Side-chain swaps in a nanobody against a bacterial GIY-YIG domain-containing protein

The target, a bacterial GIY-YIG domain-containing protein: MRINARKAAVAAYKERKVATGIYALHCGPAGQSWVGFAPDLSTIQNRLWFMLRAGGHRHAGLQRAWTAHGADSFRFEALEAVEEDVANVRDRVLKERRAHWSAKLGAEEI

The starting nanobody, numbered sequentially along its chain: EVQLVESGGRLVRTGGSLRLSCAASGLTSDDDISSWFRQAPGKEREVVADIDGAINDIWHADFVKGRFTISRDNAKNTVYLQMNSLKPEDTAVYYCARIVYENGEYTGHWGQGTQVTVSS

This is the structural model for those sequences.
């Protein structure tokens, strides 16, 4: 029963429609924001929170702010979905849109 | 159930090389994050390198760039850390971690750690 339910949940996860796009993290007490992109906007916050709690996020400035202010000081925001099926084109578009939002928000890219 | 087993850590001399392995079982997705962390005595755990399978991206921390290389063999469900030009500062327990999707959410799994000791 449990193994079959786990397999069904994984299959449903893989078949779900994902929203690829741009997101921001905001740390109010630090007055700082960061902009990234993700192939799946619905799951990226959980992945980020795991890495930040573990002390292992790639971006040192973001990791320092998290360590100094804690999870409760951070807000996640999905900024824009990117509708592009061709992978190399999508990659370029994601980078361009991340840079756009980074400039607009005065945020660092991650 | 996901299980991670590290191997390959040992004592080596400064300038030596090691290859760490992290074999995974029970995986249900191959677009997860695979990471190597390390923790030296009296220090906080720090990330060394990762592979984000969702975006096919590889990253290494600045303090190991040019010396360490993370890689993955999907057929074997194994992640590697090739460590060259080792320094005494690299002495630490090395852990692999994977973030996997299960039961409607992402969860993190850790291996037991493997000791790397670099002598002067």
């Amino acid at each position: 029963m449990r193994i079959n339910a786990r397999k069904a949940a994984v299959a449903a996860y893989k078949e779900r429609k994902v929203a690829t796009g741009i997101y921001a993290l905001h740390c109010g007490p630090a007055g700082q924001s960061w902009v990234g992109f993700a192939p799946d906007l619905s799951t990226i916050q959980n992945r980020l929170w795991f890495m930040l709690r573990a002390g292992g996020h790639r971006h040192a400035g973001l990791q320092r702010a998290w360590t100094a202010h804690g999870a409760d000081s951070f807000r996640f925001e999905a900024l824009e979905a990117v509708e592009e099926d061709v992978a190399n084109v999508r990659d370029r578009v994601l980078k361009e849109r991340r840079a756009h939002w980074s400039a607009k928000l005065g945020a660092e890219e991650i | 159930e996901v299980q991670l087993v590290e191997s390959g850590g040992r004592l080596v001399r400064t300038g030596g090389s090691l290859r760490l392995s992290c074999a995974a079982s029970g995986l249900t997705s191959d677009d997860d994050i695979s990471s190597w962390f390390r923790q030296a005595p009296g220090k906080e755990r720090e990330v060394v390198a990762d592979i984000d399978g969702a975006i096919n991206d590889i990253w290494h921390a600045d303090f190991v760039k040019g010396r360490f290389t993370i890689s993955r063999d999907n057929a074997k469900n194994t992640v590697y850390l090739q460590m060259n030009s080792l320094k005494p500062e690299d002495t630490a327990v090395y852990y692999c971690a994977r973030i996997v999707y299960e039961n409607g959410e992402y969860t993190g799994h850790w291996g037991q750690g493997t000791q790397v000791t670099v002598s002067s």

All structures and outcomes described here are computed predictions, and none comes from an experiment.

1. The first variant is T28->L/D57->Q/I99->W/Y101->M. In the starting nanobody, T28 in CDR1 grazes target R6 and V10, and D57 in CDR2 forms a salt bridge with target R58. In CDR3, I99 rests against target R47, F50 and M51, and Y101 against target Y13. Predicted affinity for the target worsens, so the starting design remains the parent sequence. The variant cannot be placed reliably on the target. Losing the acid or crowding position 99 could be responsible, but the swaps cannot be judged separately.

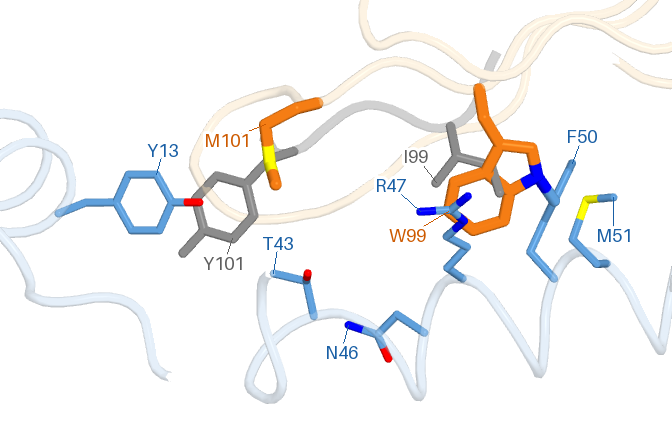
I99->W/Y101->M near target Y13, R47, F50 and M51, with old side chains in gray, new ones in orange and target residues in blue. Only one of the repeated predictions is pictured each time, with dashes for its possible hydrogen bonds; the description keeps to bonds found in a majority of the models.

2. Y106->F/G108->T alters CDR3, where Y106 hydrogen-bonds to target Y13 and lies against target T43, N46 and R47, while G108 just reaches target F50. If these swaps are made, binding is predicted to be poorer, and neither is kept. No dependable binding mode emerges. Phenylalanine lacks the tyrosine hydroxyl and threonine adds a branched side chain where there was none, so either might matter.

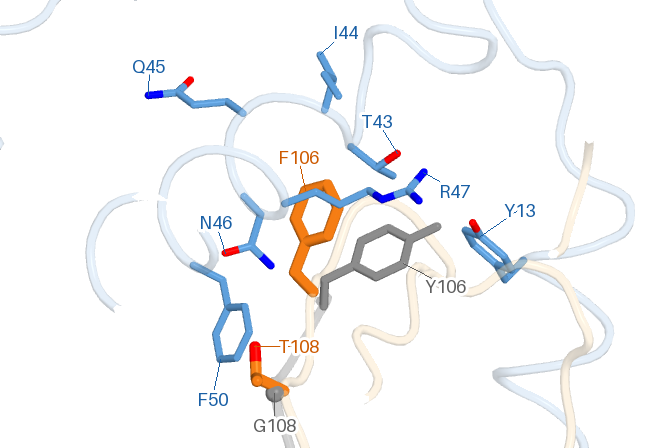
Y106->F/G108->T overlaid on the parent's pose, beside target Y13, T43, N46, R47 and F50.

3. Here we examine I55->F in CDR2, where the isoleucine leans on P39 in a target loop. Predicted binding is enhanced, and this variant becomes the parent sequence. The phenylalanine still touches target P39 and also reaches target F37 and A38 on the adjoining strand. Its broad ring probably covers more of this nonpolar patch than isoleucine can.

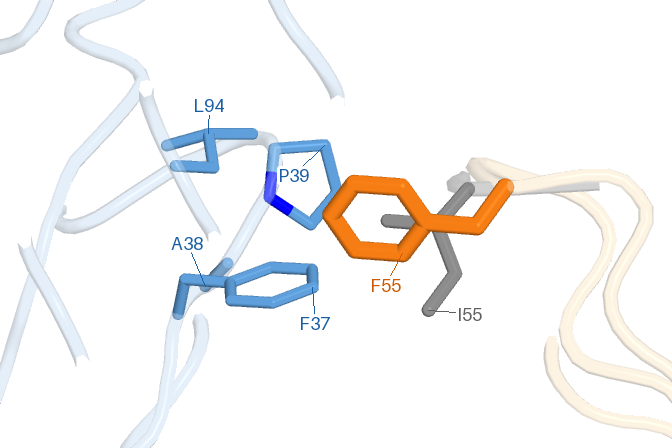
I55->F with target F37, A38, P39 and L94.

4. Next is D50->E, at a CDR2 aspartate that pairs with target R58. Modelled affinity drops, and D50 stays. The complex is too uncertain to show where the glutamate goes. Since the charge is unchanged, the likely issue is geometry: an extra methylene may push the carboxylate out of position.

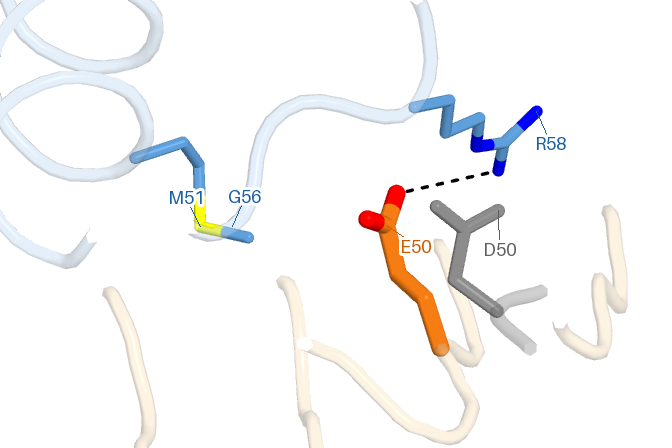
D50->E with target M51, G56 and R58.

5. F55->M/D57->V/I99->F/Y101->L spans CDR2 and CDR3. Binder F55 covers target F37, A38 and P39, D57 pairs with target R58, I99 meets target F50 and M51, and Y101 meets target Y13 and T43. With these swaps, binding is expected to be much poorer, so the parent sequence stands. There is no trustworthy pose to inspect. Aromatic surface at 55 and 101 and the charge at 57 disappear while 99 grows, and any of these could contribute.

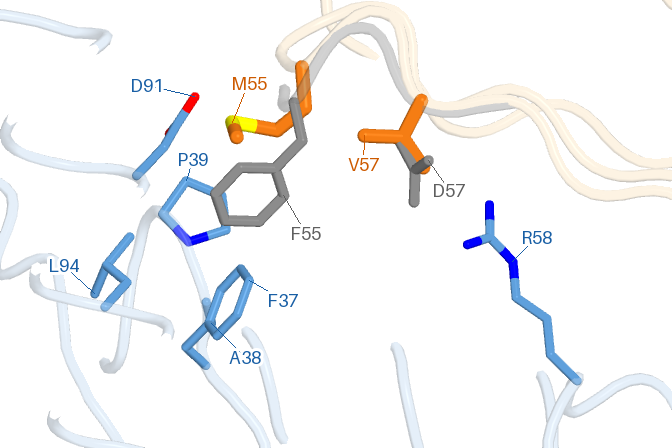
F55->M/D57->V superimposed on the parent's pose, near target F37, A38, P39 and R58.

6. Consider I33->L/D52->E/N103->D/Y106->L. Binder I33 touches target R47, with which D52 forms a salt bridge. Binder N103 brushes target R6, and Y106 lies on target T43, N46 and R47. Computed binding is strengthened, and all four swaps enter the parent sequence. L33 now meets target M51, E52 keeps the bridge, D103 skims target M1 and R6, and L106 retains target T43 and N46. Elsewhere, binder L27 gains target R6, K7 and V10, while I99 loses target M51. The interface seems to resettle broadly, and no single swap can take the credit.

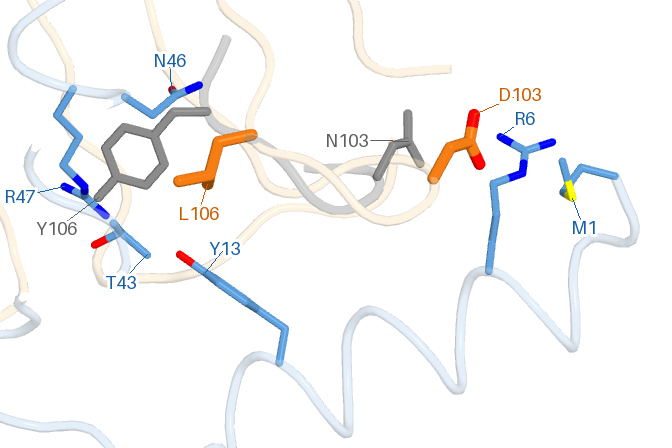
N103->D/Y106->L with target M1, R6, Y13, T43, N46 and R47.

7. The next variant carries L33->W, at the CDR1 leucine resting on target M51. Predicted affinity is essentially maintained, and the parent sequence keeps leucine. The tryptophan spreads across target R47, F50 and M51, binder D32 gains a salt bridge to target R47, and Y101 reaches target V10. However, binder D31 loses its salt bridge to target R16 and its backbone hydrogen bond to target R47, and binder F37 leaves target M51. Gains and losses plausibly cancel.

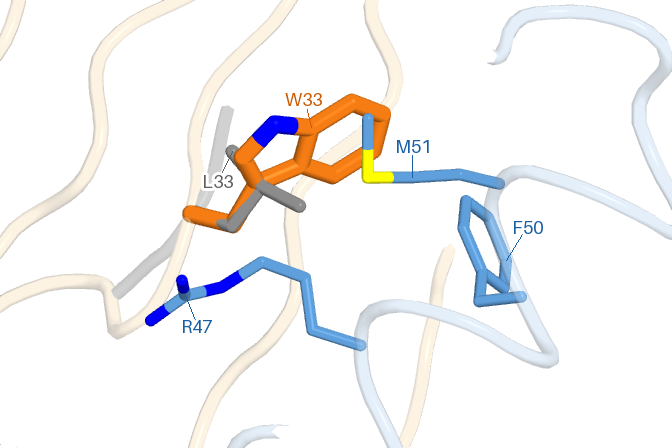
L33->W with target R47, F50 and M51.

8. S35->R replaces a CDR1 serine in marginal contact with target M51. If it is made, binding is predicted to be far poorer, so serine is retained. The nanobody has no well-defined placement. A long, charged side chain may not fit here, and the nearby target surface already carries positive charge at R47 and R58.

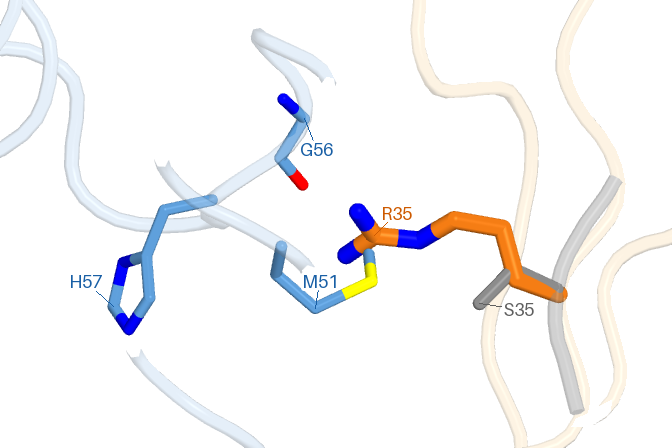
S35->R overlaid on the parent's pose, beside target M51, G56 and H57.

9. Here the swaps are D57->I/I99->P. Binder D57 makes an ion pair with target R58, and I99 sits against target R47 and F50. Modelled binding is greatly diminished, and the variant is set aside. Its contacts cannot be read reliably. Isoleucine cannot replace the ion pair, and proline may distort the CDR3 backbone, but their shares of the loss are unknown.

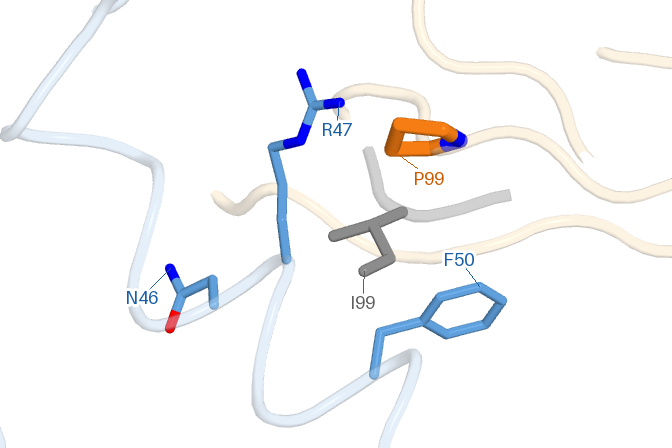
I99->P with target N46, R47 and F50.

10. Now comes G108->R, at the CDR3 glycine that grazes target F50. Predicted affinity falls sharply, and glycine stays. No credible pose is available to explain this. The threonine in variant 2 also accompanied a loss, so this position may lack room for a side chain or depend on glycine's backbone freedom.

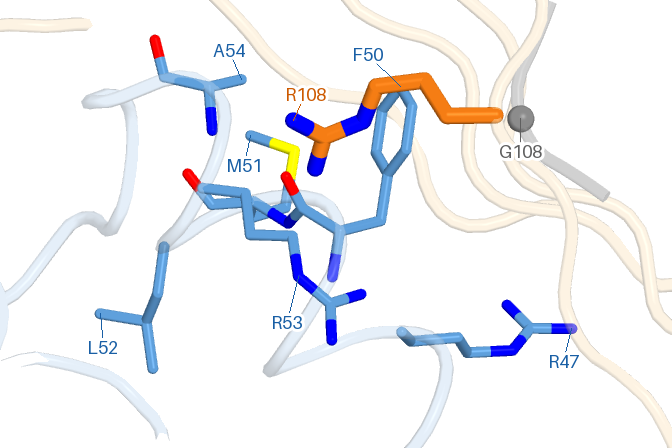
G108->R superimposed on the parent's pose, near target R47, F50, M51, R53 and A54.

11. D50->W removes an aspartate that both lies against target R58 and forms a salt bridge with it. With this swap, binding is expected to be much weaker, and the parent sequence is unchanged. The bound arrangement is unresolved. Tryptophan is bulky and uncharged, and together with the glutamate result this suggests that the site calls for a short acid.

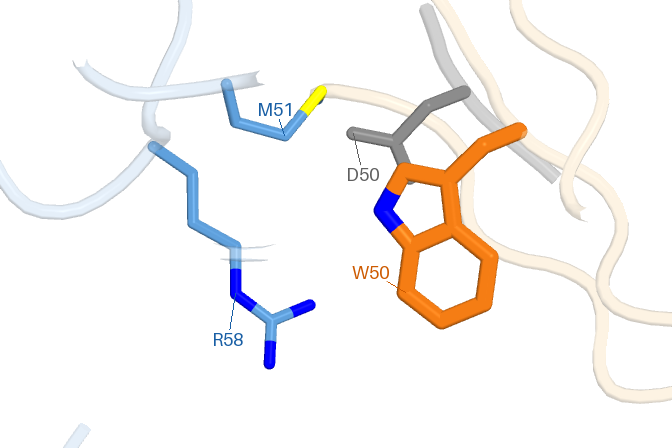
D50->W with target M51 and R58.

12. Here we look at W59->Y in CDR2, where the tryptophan lies against target R58. Predicted binding is largely unaffected, and W59 is kept. Tyrosine contacts the same arginine. Either ring can presumably offer it a flat surface, so the larger indole has no evident advantage.

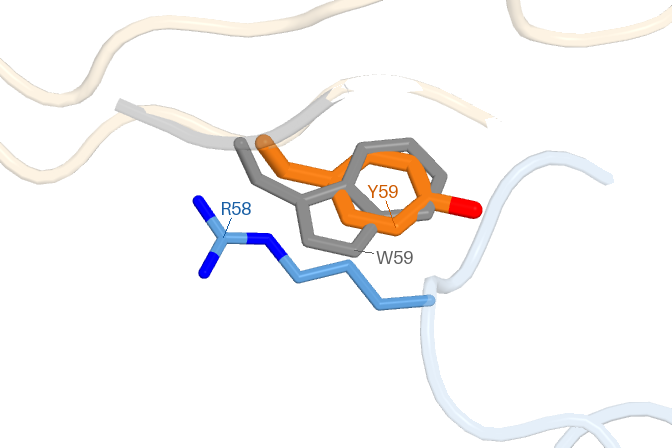
W59->Y with target R58.

13. The next pair is S29->F/I99->L. Binder S29 in CDR1 touches target Y13 and K14, and I99 touches target R47 and F50. Computed affinity holds about level, and neither swap is carried forward. F29 contacts target V10 and K14, while L99 keeps the isoleucine's partners. Binder D31 loses its bridge to target R16, and W110 loses target F50. Leucine seems a workable substitute at 99, although opposing effects of the swaps could be hidden.

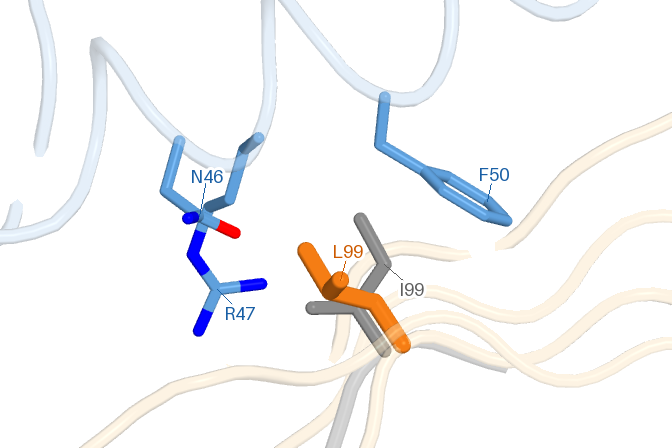
I99->L with target N46, R47 and F50.

14. S29->Y/D50->W changes the serine beside target Y13 and K14 and the aspartate paired with target R58. If both swaps are made, binding is predicted to be far poorer, and they are dropped. Y29 meets target V10, and W50 lies against target M51 and R58 without a salt bridge. Binder R45 loses its hydrogen bond to the backbone of target A54, and L106 loses target N46. D50->W was very costly alone, so it probably suffices to explain this result.

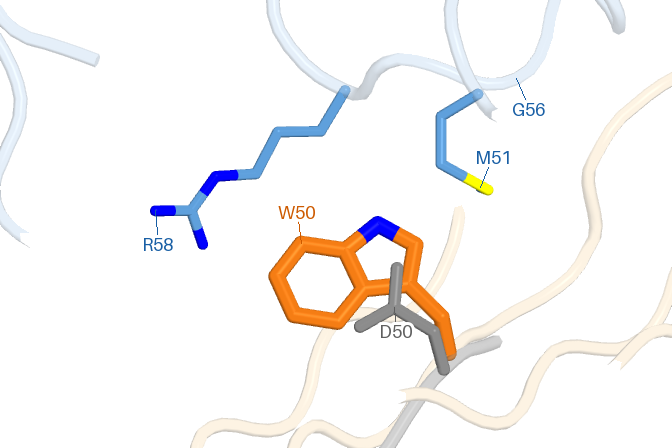
D50->W with target M51, G56 and R58.

15. Consider S29->I/A54->G. Binder S29 contacts target Y13 and K14, and binder A54 in CDR2 rests on target P39. Modelled binding is greatly enhanced, and this becomes the parent sequence. I29 settles on target V10, while G54 only skims target P39. Binder D32 gains a salt bridge and a backbone hydrogen bond to target R47, and L33 gains target F50. Meanwhile, binder L27 releases target K7 and V10, and D31 loses its bridge to target R16. The swaps may let CDR1 seat better around target R47, though their roles are not separated. Reaching target V10 is unlikely to be the whole explanation, since F29 and Y29 also do so.

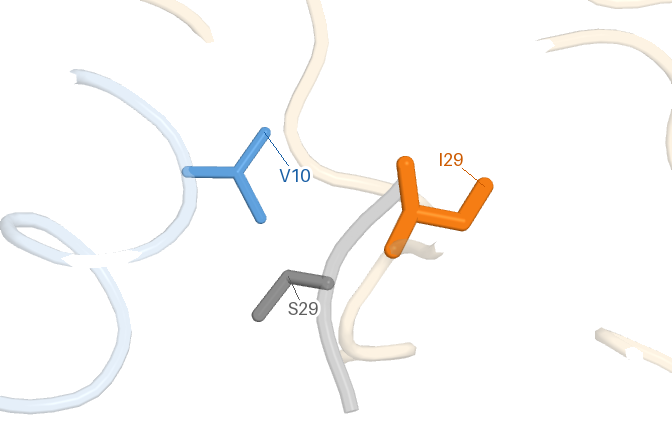
S29->I beside target V10, with the earlier binder overlaid on the variant's pose.

16. Next is I58->F/L106->R. Binder I58 in CDR2 lightly contacts target R58, and L106 lies against target Y13 and T43. Predicted affinity worsens substantially, so the parent sequence stands. F58 remains peripheral. R106 keeps the leucine's partners and hydrogen-bonds to target Y13, but brings its positive charge close to target R16. Binder D32 loses its backbone hydrogen bond to target R47, L33 leaves target F50, and E52 no longer lies snugly against target R58. Charge repulsion is a plausible cause, though F58 may contribute.

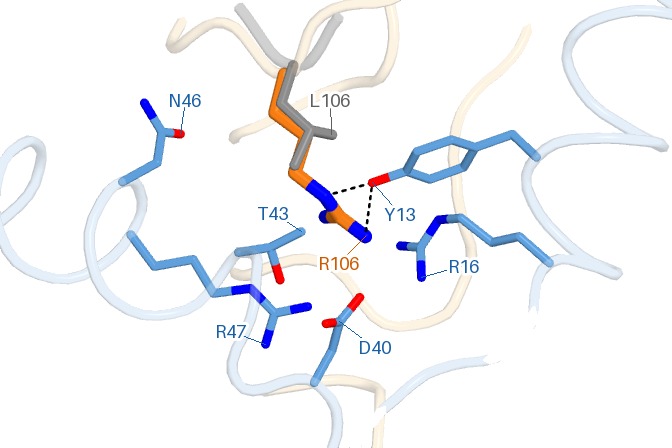
L106->R with target Y13, R16, D40 and T43.

17. E52->D restores the starting residue at a CDR2 position where glutamate lies along target R47 and R58 and forms salt bridges with them. If the acid is shortened, binding is expected to be much poorer, and E52 stays. Aspartate bridges only to target R47. Binder D32 also loses its backbone hydrogen bond to that arginine, L33 loses target F50, and R45 loses its packing against target A54. In this setting, glutamate's extra reach appears necessary to span the arginines.

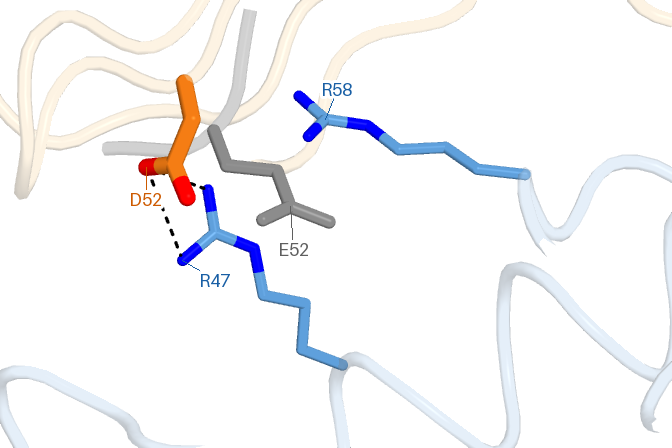
E52->D with target R47 and R58.

18. Here we examine F55->I/D103->G. Binder F55 covers target F37, A38, P39 and L94, whereas D103 scarcely reaches target M1. Computed binding is strongly diminished, and neither swap is kept. I55 touches only target P39, and G103 has no persistent contact. Binder E52 loses both its packing and its salt bridge with target R58, and L33 loses target F50. Given variant 3, removing the ring is the likelier cause, although the glycine may add to it.

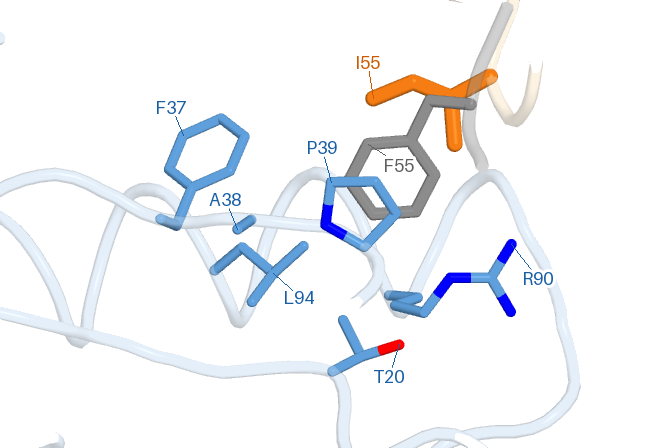
F55->I with target T20, F37, A38, P39, R90 and L94.

19. This variant carries S35->K, at the serine just within reach of target M51. Predicted affinity drops steeply, and serine remains. The position of the nanobody is too uncertain to assign new contacts. Lysine behaves as arginine does, which suggests that long, basic side chains fit poorly here, without distinguishing size from charge.

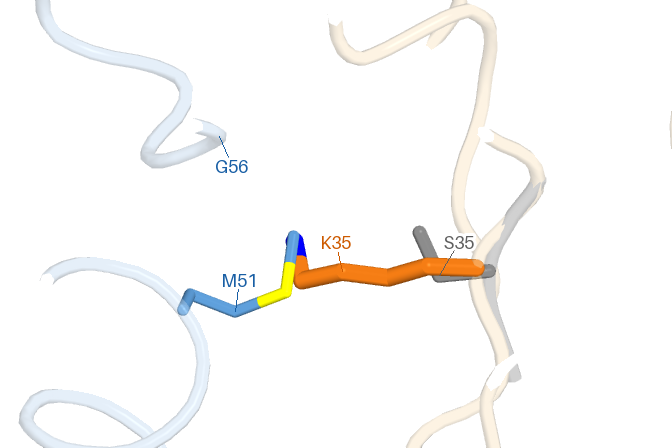
S35->K overlaid on the parent's pose, beside target M51 and G56.

The best design overall is variant 15, which differs from the start by S29->I/I33->L/D52->E/A54->G/I55->F/N103->D/Y106->L. It is predicted to bind far better than the starting nanobody, and its interface is modelled with confidence.

Its sequence is: EVQLVESGGRLVRTGGSLRLSCAASGLTIDDDLSSWFRQAPGKEREVVADIEGGFNDIWHADFVKGRFTISRDNAKNTVYLQMNSLKPEDTAVYYCARIVYEDGELTGHWGQGTQVTVSS

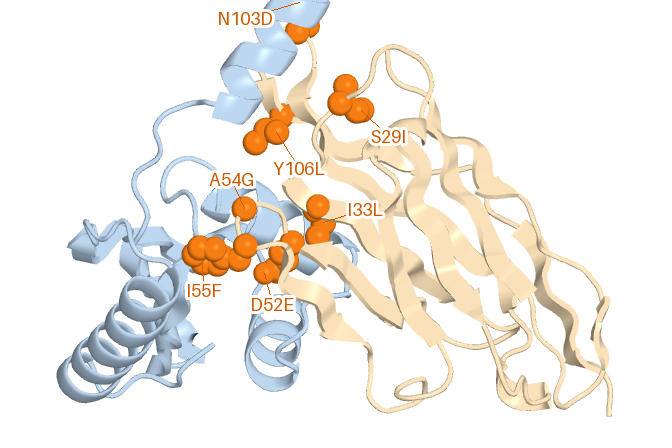
The whole final complex, with the target in pale blue, the binder in pale orange and the side chains that differ from the start as orange spheres.

Against this target, the predictions favor acids of well-matched length around its R47 and R58. On the binder, that means aspartate at 50 and glutamate at 52, each supported by single swaps, with further salt bridges from D32 and D57. An aromatic residue at binder 59, either tryptophan or tyrosine, flanks target R58. They also favor phenylalanine at binder 55, covering the target's F37, A38, P39 and L94.

The target's helical F50, M51 and A54 form another nonpolar surface, met by binder L33 and I99 together with framework F37 and W110. Binder I29, Y101 and L106 between them cover target V10, Y13 and T43. Moderate aliphatic side chains suit binder positions 29, 33, 99 and 106, and glycine suits 54, although most of that evidence comes from combined swaps. Enlarging 33 to tryptophan brings no net predicted gain.

The predictions argue against long, basic side chains at binder 35 and 108, and probably at 106 near target R16. They also disfavor lengthening or removing the acid at 50, shortening the one at 52, and giving up the ring at 55. Replacing binder D57 or Y101, or putting an aromatic residue or proline at 99, occurs only in poorer variants, but always alongside other swaps, so those cautions are less certain.